# Side-chain swaps in a minibinder for a very short patch repair endonuclease

The target was the DNA mismatch endonuclease of very short patch repair from Erythrobacter sp. EC-HK427.

Target sequence: MSGIRDRDTAPEMLIRSGLHRMGFRYRLHDKKLPGRPDLVFPSRRAAIEVRGCFWHGHDCNLFRWPGTRPEFWRRKISTNIARDARNRNALLNAGWRLAEVWECQLKGRERQALEPVLQQLREFLEGDARHLVLGKDRTVDSHI

Starting binder: QFDPEDYVEEIYLHHREEIAAQLRRDPGEEGARRVFDRVVPPDDEDAEEVFEAFLRRFRRLAQ

This is the structural model for those sequences.
Amino acid sequence: MSGIRDRDTAPEMLIRSGLHRMGFRYRLHDKKLPGRPDLVFPSRRAAIEVRGCFWHGHDCNLFRWPGTRPEFWRRKISTNIARDARNRNALLNAGWRLAEVWECQLKGRERQALEPVLQQLREFLEGDARHLVLGKDRTVDSHI
Amino acid sequence: QFDPEDYVEEIYLHHREEIAAQLRRDPGEEGARRVFDRVVPPDDEDAEEVFEAFLRRFRRLAQ
């Protein structure tokens, strides 16, 4: 397990395997929760979402508007951003704690080292913060 | 209108490294499905329509 290169593995998998190695256990994509978060820690009432920067319209160097079909892509990305906000609010209002990790934290020219990212997530899981965002907390449609 | 090839192009552009890694592990249809489901949002309403086009390109890259 520990021999996998970070560049060869999706950010969600890096986080899953890293947290598991640290001793955390979790459920995946719990259908009973708003947005079916990637990782769910019931005993801690916490969830972690790993968001693809393109698909979720993150205002960072991994996002660009596609060159073709601009109305299709604007609708799709805007719908995802709005849905993300609704799901986040529903989770928080239901008493869950949420960490959101943007893909660019572990991918691309602005990526961080894996271990500091995992440490921040460990601190979130072991503490009582309600909401954590790793990456710039801004989307291309910031008025949603 | 919607064109599956345009969608597939964006998948490959934004997930090139993940797809390349999957090609090395399992270049078959099951490998294609695994990486597709990992990188495309699960609630994307157009995703199932484009999987066949994604698989065709995946197989070409595997050769």
């Amino acid at each position: 397990m520990s021999g996998i290169r970070d560049r060869d593995t999706a950010p969600e998998m890096l986080i899953r395997s890293g947290l598991h190695r640290m001793g955390f256990r979790y459920r995946l994509h719990d259908k009973k929760l708003p947005g079916r978060p990637d990782l769910v820690f019931p005993s801690r009432r916490a969830a972690i979402e790993v968001r693809g920067c393109f698909w979720h319209g993150h205002d960072c160097n991994l996002f660009r508007w596609p060159g073709t079909r601009p109305e299709f892509w604007r609708r799709k990305i805007s719908t995802n951003i709005a849905r993300d906000a609704r799901n986040r609010n529903a989770l928080l209002n239901a008493g869950w704690r949420l960490a959101e990790v943007w893909e660019c934290q572990l991918k691309g020219r602005e990526r961080q080292a894996l271990e500091p990212v995992l440490q921040q997530l460990r601190e979130f899981l072991e503490g009582d913060a309600r909401h954590l965002v790793l990456g710039k907390d801004r989307t291309v449609d910031s008025h949603i | 209108q919607f064109d599956p090839e345009d969608y597939v192009e964006e998948i490959y552009l934004h997930h090139r490294e993940e797809i390349a890694a999957q090609l090395r592990r399992d270049p078959g249809e099951e490998g294609a499905r695994r990486v597709f489901d990992r990188v495309v949002p699960p609630d994307d309403e157009d995703a199932e329509e484009v999987f066949e086009a994604f698989l065709r390109r995946f197989r070409r890259l595997a050769q």

All structures and binding changes described here came from computational prediction, not from experiment.

## The first helix and the target's R69

The first mutant changed D to E at position 6 and L to A at position 61. D6 had only grazed the target's T68, R69 and W73, and L61 had no lasting target contact. The predicted effect was positive, and this became the template. E6 packed against R69 and formed a salt bridge with it, probably through its longer reach, although neither swap was tested alone.

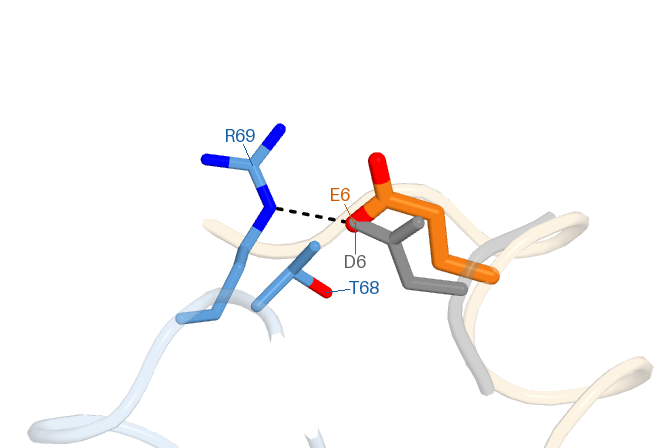
D to E at position 6 near the target's T68 and R69, with the old side chain gray, the new one orange and target residues blue. Only one of the repeated predictions is pictured each time, with dashes for its possible hydrogen bonds; some don't hold up in repeat predictions, and the text doesn't count them.

The next mutant combined E to G at position 6, I to D at 11 and R to D at 38. These residues had touched the target's R69, W55 and A10, respectively. It scored far below the template. No reliable binding mode emerged. Glycine can destabilize a helix and aspartate is a poor partner for a tryptophan face, but any of the swaps could have been responsible.

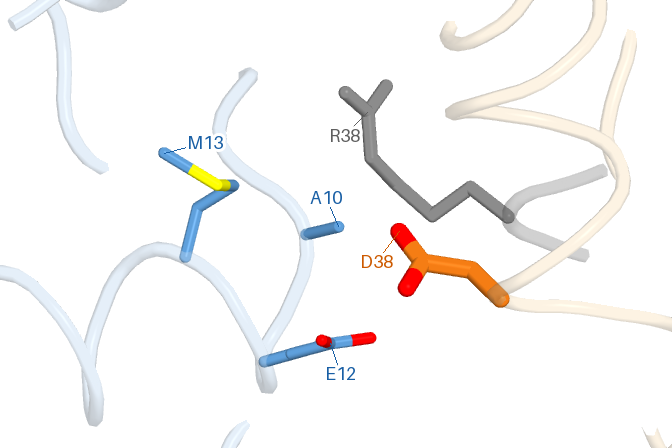
R to D at position 38, beside the target's A10, E12 and M13.

## Acidic residues facing the target's lysines

D to T at position 46 replaced a residue that lay against the target's F72 and paired with its K76. The predicted effect was strongly negative. T46 merely brushed K76, and salt bridges to the target's K107 and R83 vanished, though others formed elsewhere. The negative charge probably helped anchor the start of the third helix.

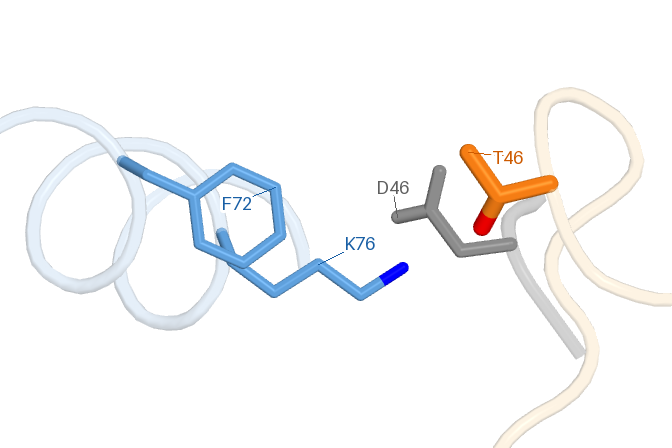
D to T at position 46, with the target's F72 and K76.

E to Y at position 18 altered a residue that packed on the target's A10 and bridged to K107, close to the like-charged E103. This mutant fell far below the template in score. Y18 still reached A10 but could not form the salt bridge, suggesting that the attraction to K107 outweighed any repulsion from E103.

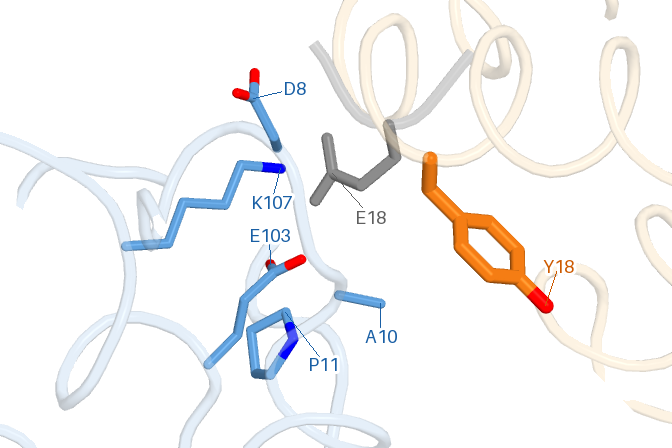
E to Y at position 18, among the target's D8, A10, P11, E103 and K107.

## Around the target's W55

V to Y at position 40 enlarged a loop residue that had scarcely met the target's W55. The predicted effect was about neutral, and the template was retained. Y40 packed on W55, but the hydrogen bonds from the binder's H15 and V39 to that tryptophan disappeared. Gains and losses may have cancelled.

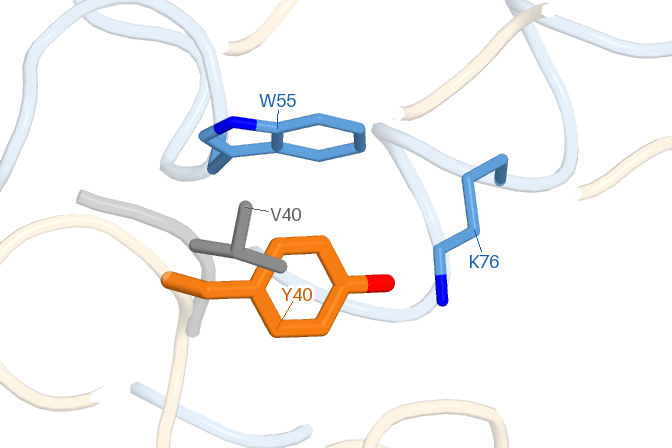
V to Y at position 40, near the target's W55 and K76.

Another mutant carried E to V at position 6, E to D at 10 and I to V at 11. On the target, E6 had engaged R69, E10 had rested on P66 and W73, and I11 on W55. Its score was far below the template's. The prediction gave no trustworthy placement. Each swap shortened a contacting side chain and was less favorable to a helix, so reach or stability may have suffered.

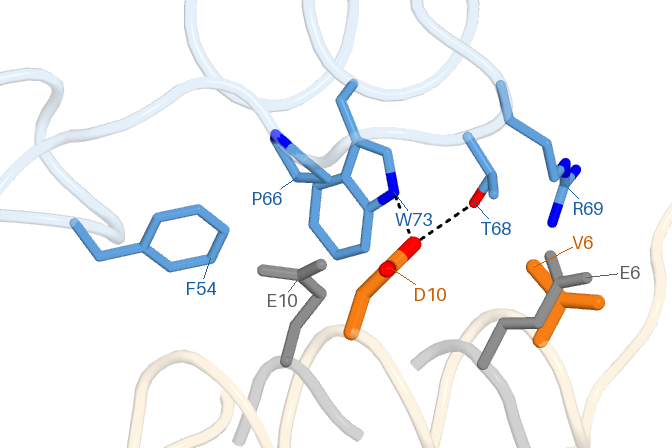
E to D at position 10 and E to V at position 6, with the target's F54, P66, T68, R69 and W73.

V to F at position 39 changed a residue whose backbone hydrogen-bonded to the target's W55. The predicted effect was markedly negative. F39 packed on W55 instead, while the binder's P41 lost that contact and its E18 lost the bridge to the target's K107. The larger ring probably shifted the binder's seating.

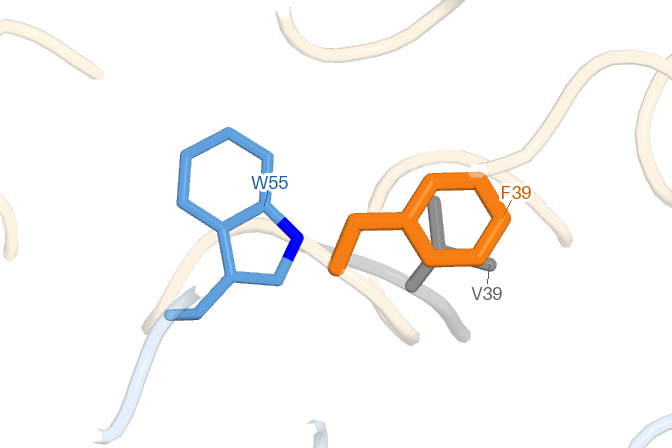
V to F at position 39, next to the target's W55.

P to I at position 41 replaced a loop proline that rested on the target's W55. The mutant scored well below the template, by a large margin. I41 touched the target's W55, H56 and N80, yet the binder's V39 hydrogen bond and E18 salt bridge were gone. Proline's rigidity may have mattered more than extra packing.

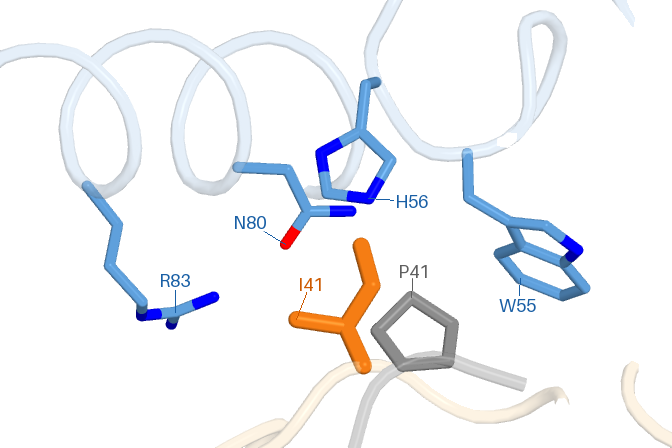
P to I at position 41, with the target's W55, H56, N80 and R83.

V to E at position 39 put a charge on the residue whose backbone bonded to the target's W55. Here the predicted effect was sharply negative. The complex could not be modelled with confidence. Together with the phenylalanine result, this suggested that the position needed a compact, nonpolar side chain.

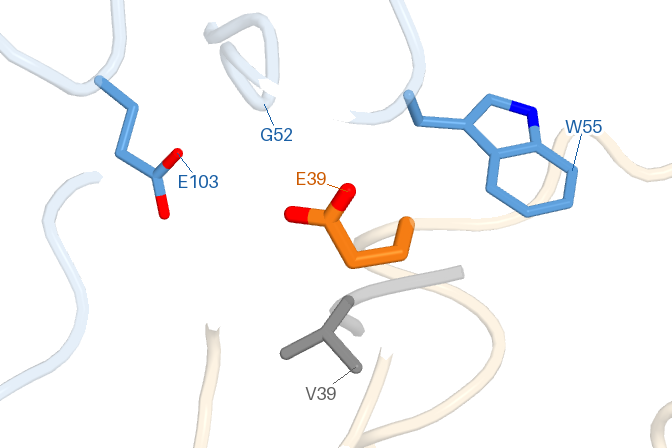
V to E at position 39, near the target's G52, W55 and E103.

## Along the first helix

One mutant joined Y to I at position 7, E to F at 18 and A to V at 21. Y7 had nestled among the target's W55, F72, W73 and K76, E18 had met A10 and K107, and A21 had touched D8. It scored far below the template. Most packing survived, but I7 missed K76, F18 lacked the K107 bridge, and hydrogen bonds to W55 were lost. As with tyrosine, removing the charge at 18 plausibly contributed.

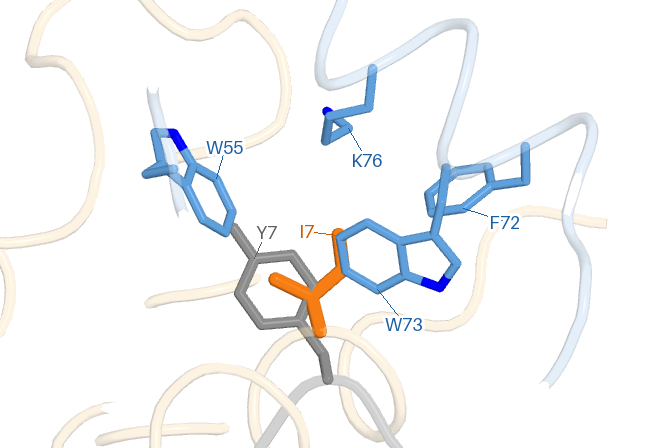
Y to I at position 7, among the target's W55, F72, W73 and K76.

Next came E to L at position 10, E to R at 18 and P to V at 41. On the target side, E10 had contacted P66 and W73, E18 A10 and K107, and P41 W55. The predicted effect was heavily negative. No dependable complex resulted. Arginine would be expected to repel K107, and losing the proline had been costly before, so leucine could not be judged separately.

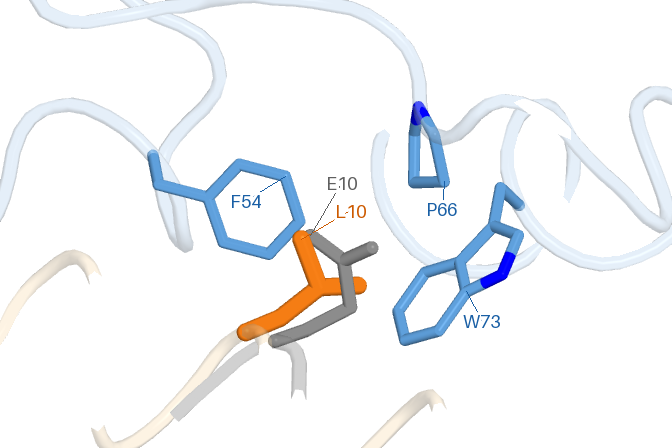
E to L at position 10, with the target's F54, P66 and W73.

H to Y at position 15 exchanged a residue that hydrogen-bonded to the target's W55 and K107. This mutant scored above the template and replaced it. Y15 both packed against and hydrogen-bonded to the target's W55 and E103, and the binder's E18 no longer sat close to E103. Tyrosine's longer ring and hydroxyl apparently suited a spot that was both aromatic and acidic.

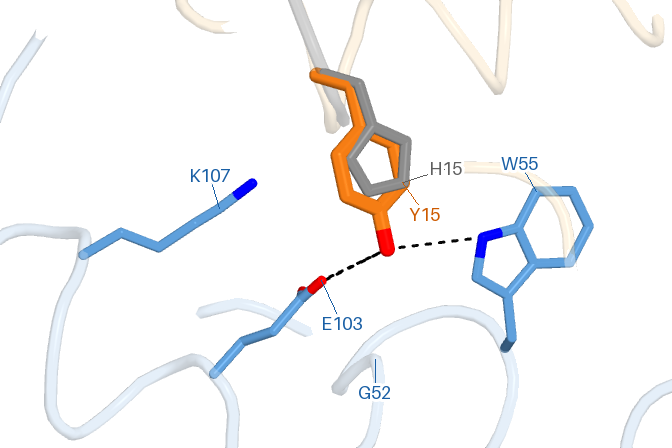
H to Y at position 15, with the target's G52, W55, E103 and K107.

## Near the target's F54 and K107

H to N at position 14 was paired with R to A at 56. H14 had packed on the target's F54 and hydrogen-bonded to the L62 backbone and, through its own backbone, to K107. The binder's R56 had no persistent target contact. The score was essentially level with the template's, and neither swap was kept. N14 preserved the F54 and K107 contacts, so the lost L62 bond seemed dispensable.

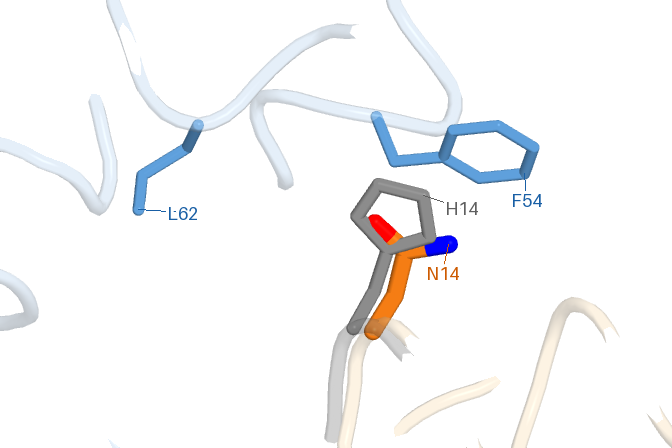
H to N at position 14, beside the target's F54 and L62.

E to A at position 18 was combined with V to F at 39. E18 had engaged the target's A10 and K107, and the V39 backbone W55. The predicted effect was strongly negative. A18 made no stable contact, F39 only skimmed W55, and the binder's Y15 lost the target's E103. Phenylalanine had already been costly alone, leaving alanine's share uncertain.

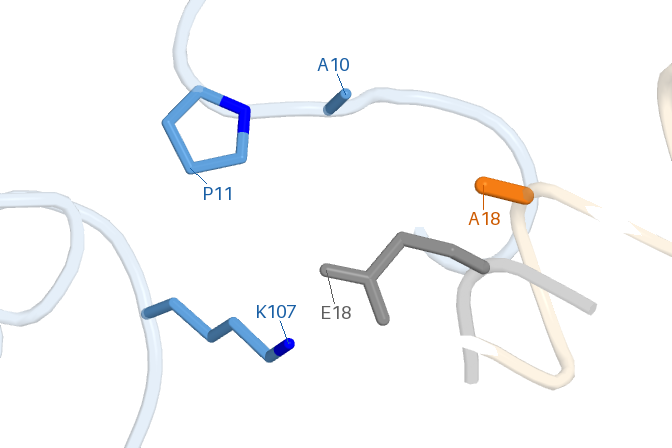
E to A at position 18, near the target's A10, P11 and K107.

A further mutant made the swaps F to V at position 2, E to Q at 10 and H to N at 14. On the target, F2 had touched F72, E10 P66 and W73, and H14 F54, L62 and K107. Scoring above the template, it became the new one. V2 kept F72, Q10 added F54, and N14 again lacked L62. The binder's E6 traded its R69 salt bridge for packing on the target's T68 and R69 and a hydrogen bond to W73. Neutral glutamine may have suited its nonpolar surroundings, but no mutant isolated it.

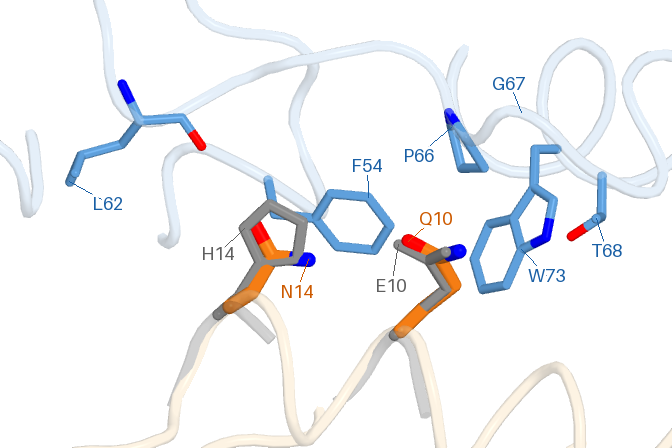
E to Q at position 10 and H to N at position 14, with the target's F54, L62, P66, G67, T68 and W73.

Y to E at position 15 came with A to V at 21. Y15 had engaged the target's W55 and E103, and A21 its D8. The mutant scored far below the template. Its position on the target was unresolved. Glutamate would remove the ring from W55 and put a like charge near E103, a likely cause, though valine may have contributed.

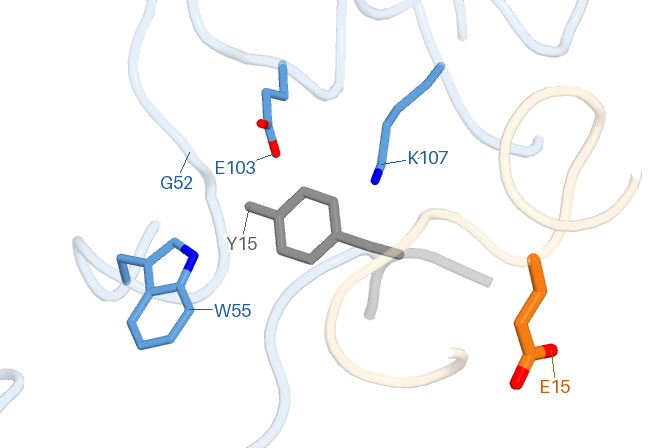
Y to E at position 15, laid onto the template's pose, with the target's G52, W55, E103 and K107.

## The interface as a whole

The best design carried V2, E6, Q10, N14, Y15 and A61. It scored far above the starting binder, with a confidently predicted interface.

Final binder: QVDPEEYVEQIYLNYREEIAAQLRRDPGEEGARRVFDRVVPPDDEDAEEVFEAFLRRFRRAAQ

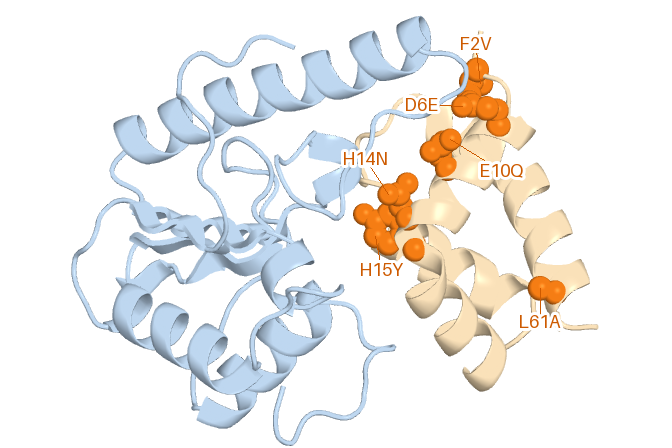
The final complex, with the target pale blue, the binder pale orange and side chains differing from the start as orange spheres.

The predictions favored a binder that surrounded the target's W55 with Y7, I11, Y15, a compact V39 and a rigid P41. Tyrosine at 15 also reached the target's E103, while glutamate at 6 and glutamine at 10 fitted beside its W73, though their benefits were seen only in combinations. Acidic residues at 18 and 46 were favored for pairing with the target's K107 and K76. Positions 2, 14 and 40 appeared more tolerant.

The changes to avoid, by these predictions, were removing either of those negative charges, placing bulk or charge at 39, replacing the proline at 41, and probably shortening I11 or putting an acid at 15. Extra packing did not raise predicted affinity when it came at the cost of existing hydrogen bonds and salt bridges around the target's W55 and K107.